# Reading the interface of a minibinder for NATA1

The target is the N-acetyltransferase domain of Arabidopsis thaliana L-ornithine N5-acetyltransferase NATA1: VFLLEISPSPFPTTHDASSPDFTPFLETHKVDLPIEDPDREKFLPDKLNDVVVAGFVLFFPNYPSFLAKQGFYIEDIFMREPYRRKGFGKLLLTAVAKQAVKLGVGRVEWIVIDWNVNAINFYEQMGAQVFKEWRLCRLTGDALQAIDKLN

The starting design is an 83-residue minibinder: MARIRIFPVGDIDAGNDLDRSFDEVMYQLASIARRVFEKNHDAGYAAVLAQLLKEVLLYRGNDEQKERVLALFDALIEELRAQ

Modelled complex:
């Protein structure tokens, strides 16, 4: 999971150390201030400083067999309402892509529902390719249990 | 001017089963927040992640599901903040 943090001040140095497998993504961006955040107090990792968490991306490795290379699959990107439509979702997705490049991961993939034209346009502007010929199939509930009952 | 940091928590190899019921997903997301505390020893980040996951679940759930999300996640967040 990657968290997107925002601070009016320099970040605390307690998390500056990189590991061989993982490097923090640090950028400075000009944004119009103040941002009205009614729930700010709920999203302070340390209540003694001005660092607020604005969103996250949840992702995990996948292993497409015919490519013989590990990929990343994005499960969820979430931005809290006060921080939407400011380009922060792009930063989260870019951070996942940079991590994939660093680790030699061959691709980053996710699904998006076809009516979400705004999200699809955003992804295409980043250079993502939408594969319209593929279909998600899902076998669940009673239908899945019925398969187990075959003799 | 605001400064932006994108910061990793927990393992990137979380291994979620995404075809489960709403309640199974709810318990799996709570487990992800607990693993952040167990691995990073940082209750503040674990509590904030739990708060974010709670918001996602509240957006998706029906009224009965929302009550279960509040019960589970409010207790979890209180526990993590008390560390």

The binder's first strand pairs with the target's opening strand, V1 to S7. Its second helix lies against a largely hydrophobic target surface around F43, F56 and F78, while a long loop and the first helix connect these two elements. All structures here are models, and computation, not experiment, decides whether a change strengthens binding, weakens it or leaves it alone. Each variant is compared with the parent sequence, meaning the best design so far.

## The second helix, the strand and their surroundings

What happens with V48->Y in the binder's second helix? The result is a large predicted loss. Valine fits among target F43, L44, P45 and V53, whereas the tyrosine variant has no reliable bound arrangement. The ring is probably too big for this space.

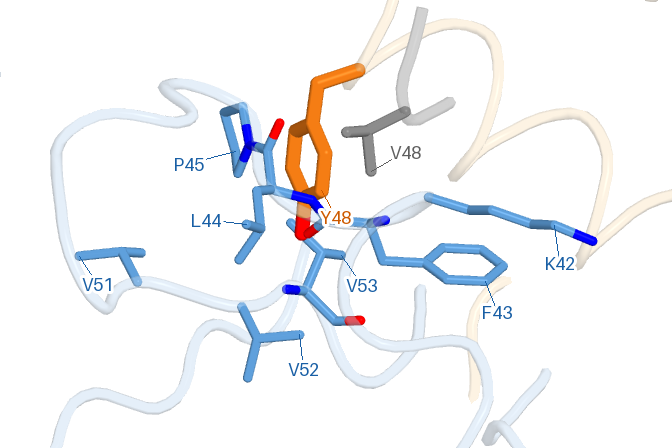
V48->Y is laid onto the earlier pose near F43, L44, P45 and V53, with the old side chain gray, the new one orange and target residues blue. In every panel, a dashed line is a polar contact in that particular model; the discussion ignores those that don't recur across predictions.

Does F7->V in the binder's strand make a difference? Predicted binding is essentially unchanged. The backbone hydrogen bond to target L3 survives, and the side chain trades contact with target H15 for L3 and E5. Backbone pairing may matter more here than the ring.

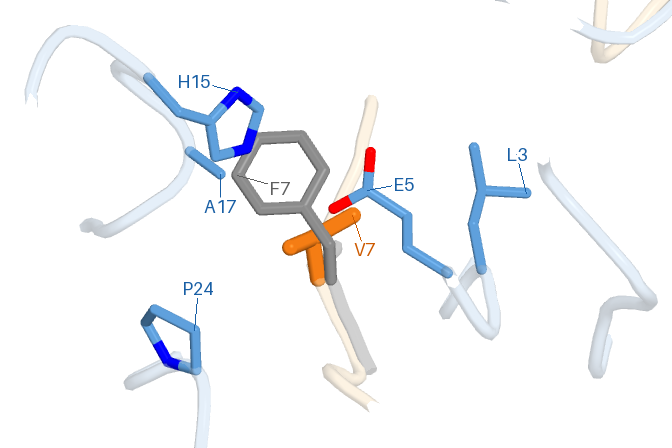
F7->V is shown with target L3, E5 and H15.

How does A2->Q, near the start of that strand, fare? It comes out level in the prediction. Alanine only grazes the target, while glutamine rests against target I6, P8 and V31. The added contact brings no clear advantage, so alanine stays.

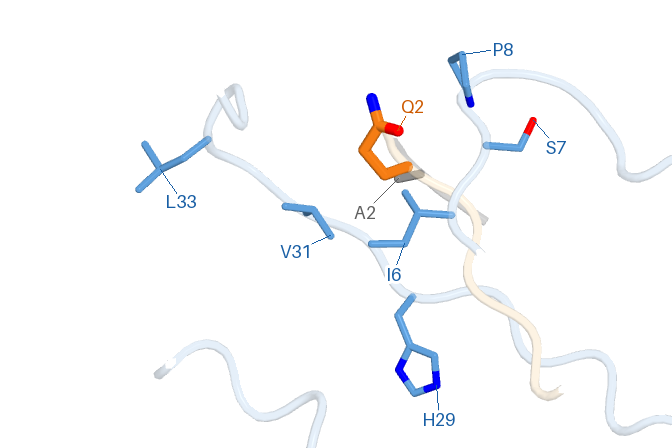
A2->Q appears beside target I6, P8 and V31.

What about D13->L in the binder's loop? Neither a gain nor a loss is predicted. Aspartate just brushes target P61 and leucine finds no lasting partner, which suggests a peripheral position.

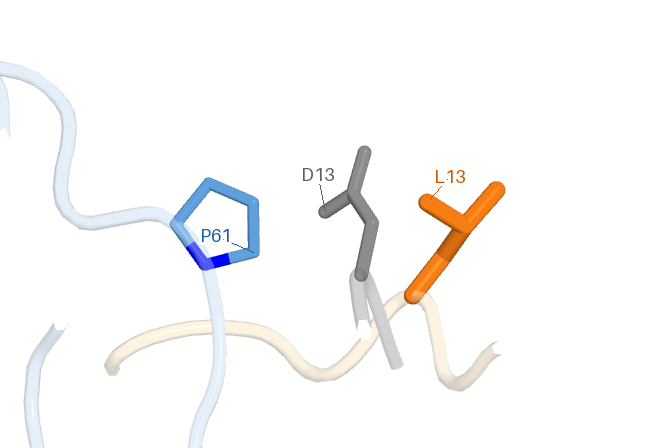
D13->L is drawn with target P61.

What follows from combining R3->M, V9->E, V48->K and L52->P? A large loss is predicted, and the binder cannot be placed with confidence. In the parent sequence, R3 and V9 pair with target S7 and V1, while V48 and L52 both meet target F43. Charges at hydrophobic contacts and a proline within a helix are plausible causes, though their effects cannot be separated.

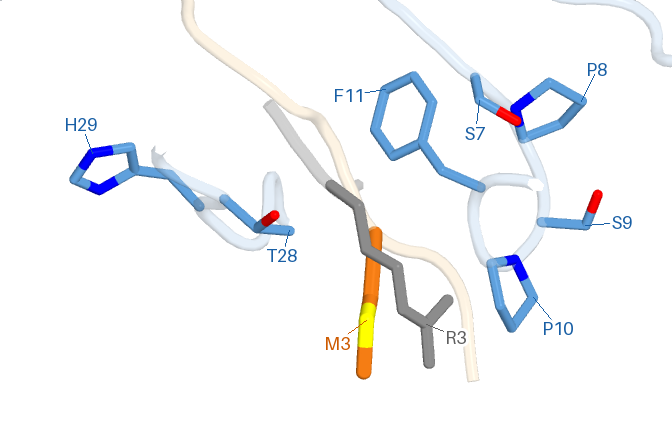
R3->M is shown near target S7, P8, S9 and F11.

How do I4->R, R5->A, Y45->D and Q51->F work together? They bring a large predicted loss, with no dependable model of the complex. Binder I4 originally touches target L4, F88 and L91, binder R5 and Y45 bond to target E5, and binder Q51 lies against target K42 and F43. Charging a greasy contact and putting an acid near target E5 could both contribute.

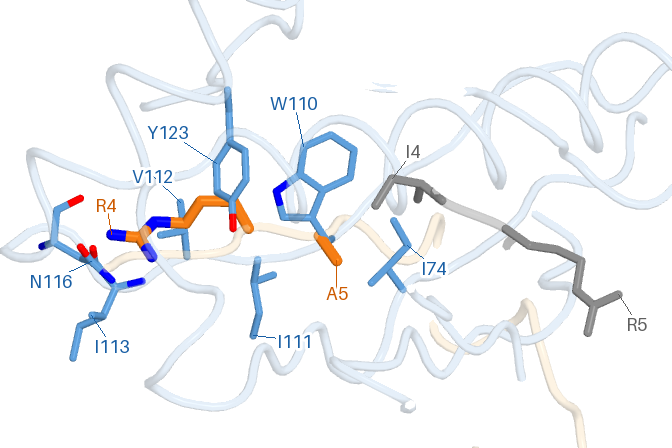
I4->R and R5->A are overlaid on the earlier pose, with target I74, W110, I111 and Y123 drawn.

And the combination of I6->K, L18->M, L49->H and L53->K? The predicted loss is large, and no convincing pose emerges. Binder I6 had been nestled among target F2, L4, F25, L91, L92 and A95. Binder L49 and L53 had met target V1 and F56, respectively, with L18 only skimming target Y73. Burying lysines is probably costly, but no single change can be blamed.

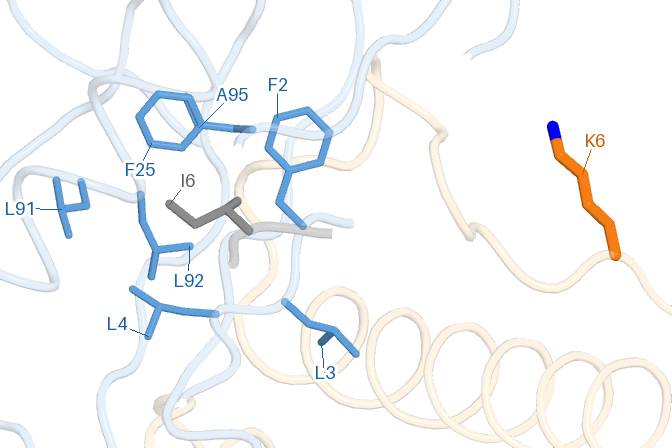
I6->K is laid onto the earlier pose among target F2, L4, F25 and L92.

## The first and third helices

Does R81->L in the binder's third helix alter the picture? The prediction holds steady. Arginine hydrogen-bonds to the backbone of target K42 and L44 but sits near the positive target K47; leucine makes no persistent contact. The lost bonds and the relieved repulsion may cancel.

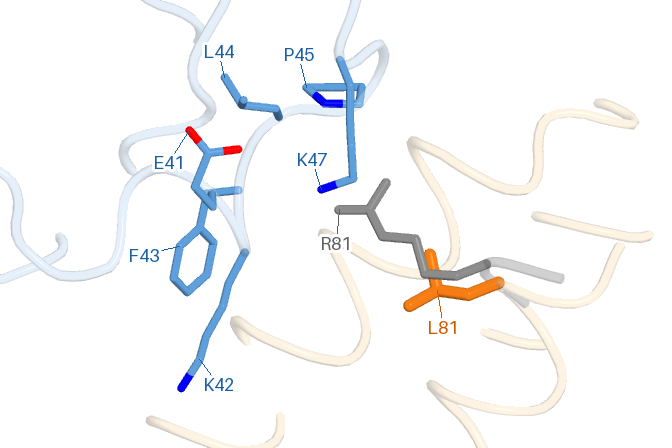
R81->L is shown with target K42, L44 and K47.

What does L29->Y do in the binder's first helix? It gives a large predicted gain, and this variant becomes the parent sequence. Leucine scarcely reaches target L58. Tyrosine lies against target L58 and E75 and hydrogen-bonds to E75 and D76. Its longer reach and polar tip seem well matched to a hydrophobic spot bordered by acids.

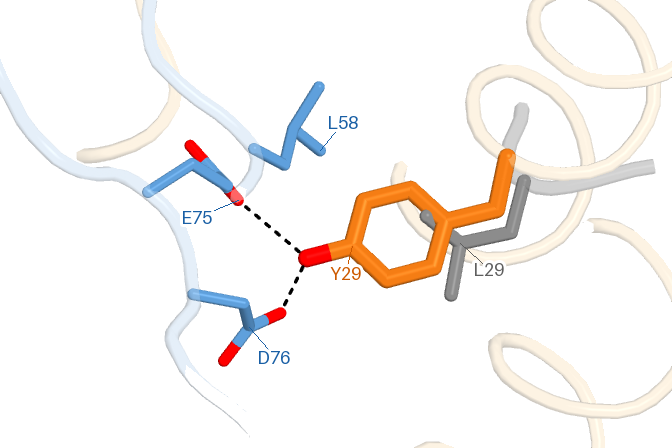
L29->Y appears with target L58, E75 and D76.

## The loop and the paired strand

With Y29 in place, how does the binder's loop respond to D17->S? Predicted binding stays about the same. Serine replaces a like-charge encounter with target E75 by a hydrogen bond, but binder R20 loses its salt bridge to that same residue. These effects may offset each other, and D17 remains.

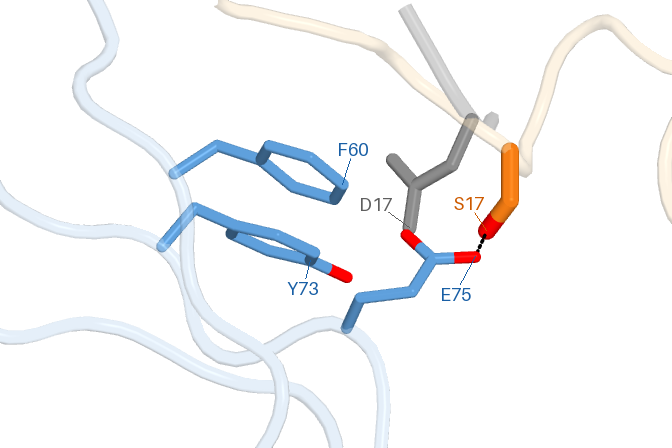
D17->S is drawn near target F60, Y73 and E75.

What comes of I6->S in the binder's strand? It yields a predicted gain and is carried forward. Serine gives up isoleucine's contacts with target L4, L92 and A95, keeps F2 and F25, and adds contact with F22 and a further hydrogen bond to the F25 backbone.

The pose also shifts: binder M1 now pairs with target S7, as R3 did at the start, suggesting that the strand slides by two residues. The benefit may therefore come from the new alignment as much as from serine itself.

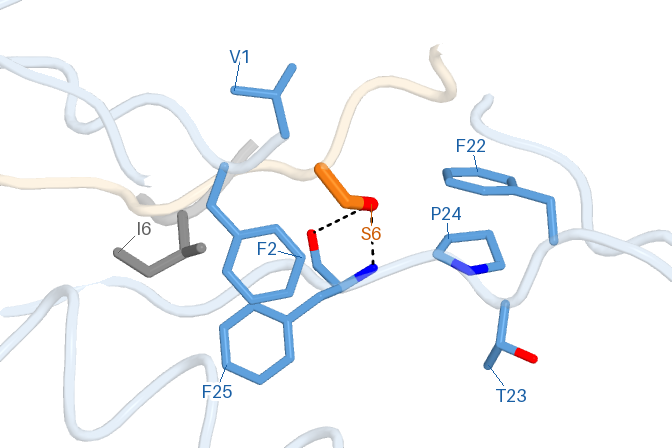
I6->S is shown near target F2, F22 and F25, with the old binder laid onto the new pose.

## Across the helices, loop and strand

What is the joint effect of S31->E and V36->L in the binder's first helix and Q51->E and Y59->E in its second? The set earns a predicted gain, and all four changes enter the parent sequence. Position 31 still has no stable contact, 36 still grazes target V1, and 51 stays against target K42 and F43, where a negative charge may suit the lysine. Binder E59 forms a salt bridge with target R84, whereas tyrosine had no regular partner. Binder D11 also picks up target P61. This variant alone cannot assign the credit.

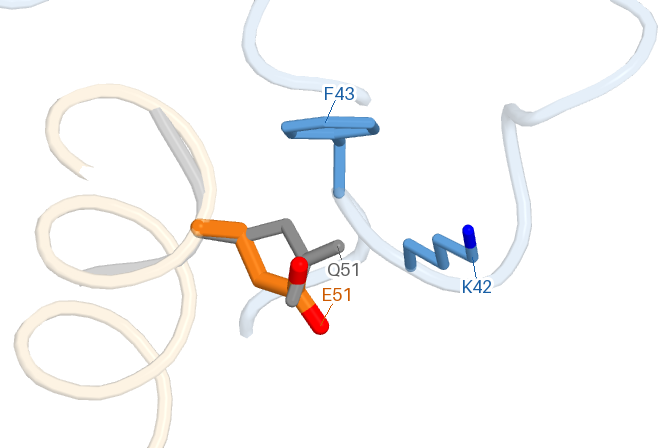
Q51->E is shown beside target K42 and F43.

Does L18->F in the binder's loop matter? It is neutral in the prediction. Both residues rest on target I111 and L136 and hydrogen-bond through their backbone to target R138, so the ring appears to add nothing that leucine lacks.

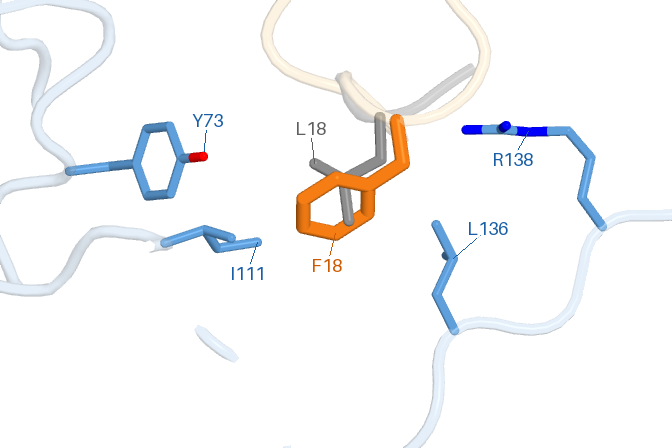
L18->F appears among target I111, L136 and R138.

How about P8->D, just past the binder's strand? Computed binding hardly moves. Aspartate touches target F22 as proline does, suggesting that proline's rigidity is dispensable here.

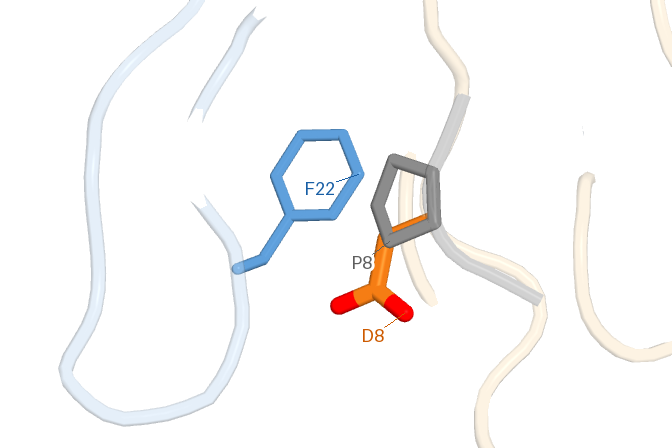
P8->D is drawn with target F22.

What if E59->Y restores the tyrosine in the binder's second helix? No clear gain or loss is predicted, so E59 stays. The salt bridge to target R84 disappears, and tyrosine supplies no lasting replacement. That bridge alone is therefore unlikely to explain the earlier gain from four changes.

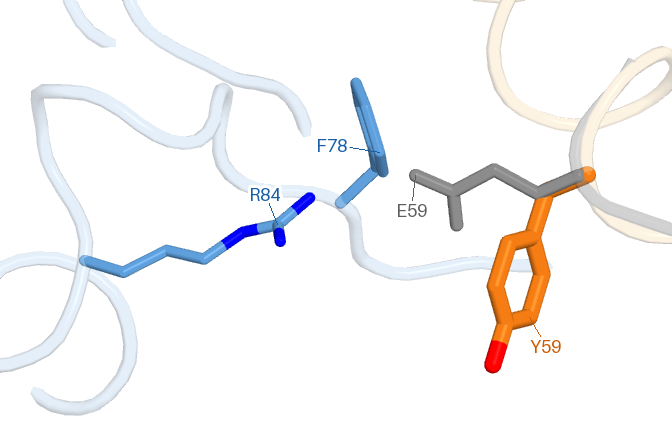
E59->Y is shown near target F78 and R84.

Where do R3->V, I4->H, D11->W and I12->T take the design? They produce a large predicted loss and are not kept. Binder V3 retains backbone pairing with target E5 but lacks arginine's salt bridge to it and hydrogen bond to target P12. Binder H4 loses isoleucine's contacts with target F2, L4, L91 and L92, along with backbone pairing to E27. In the loop, W11 lets go of target P61, and T12 only skims target F60. Poorer hydrophobic packing is a likely contributor, though none of these changes is tested alone.

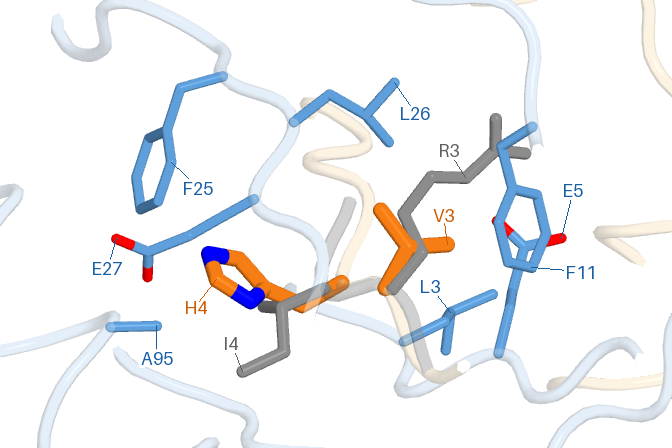
I4->H and R3->V appear with target E5, F11, F25, E27 and A95.

## The whole interface

The best design overall carries I6->S, L29->Y, S31->E, V36->L, Q51->E and Y59->E, for a large predicted gain over the start. Its sequence is: MARIRSFPVGDIDAGNDLDRSFDEVMYQYAEIARRLFEKNHDAGYAAVLAELLKEVLLERGNDEQKERVLALFDALIEELRAQ

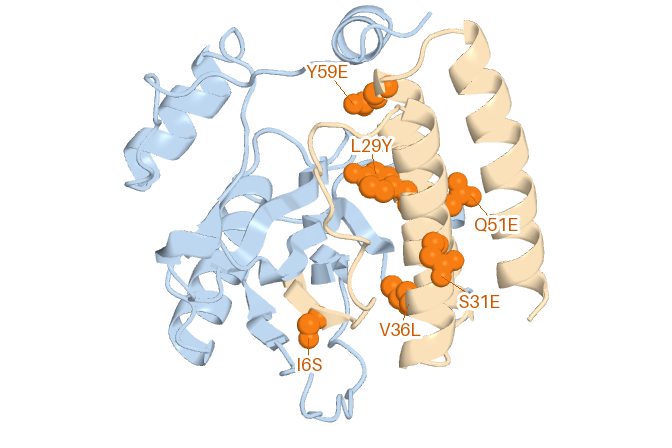
The whole final complex is shown with the target pale blue, the binder pale orange and side chains that differ from the start as orange spheres.

The predictions favor a binder strand that pairs with the target's backbone along V1 to S7 and F25 to H29. In the preferred alignment, arginine at binder position 3 meets target E5, a hydrophobic residue at 4 fills the pocket around target L4 and L92, and a small polar serine at 6 bonds to target F25. In the first helix, they favor tyrosine at 29, the clearest single improvement, reaching target L58, E75 and D76.

Along the second helix, the favored design keeps a compact valine at 48 and aliphatic residues at 52, 53 and 56 against the surface formed by target F43, F56 and F78. Binder Y45 and R60 add polar links to target E5 and D76. Binder positions 2, 7, 8, 13, 17, 18, 59 and 81 tolerate the single changes tried. The predictions argue against a bulky ring at 48 and, less directly because the changes come in groups, against charged or polar residues at the main hydrophobic contacts or a proline within the second helix.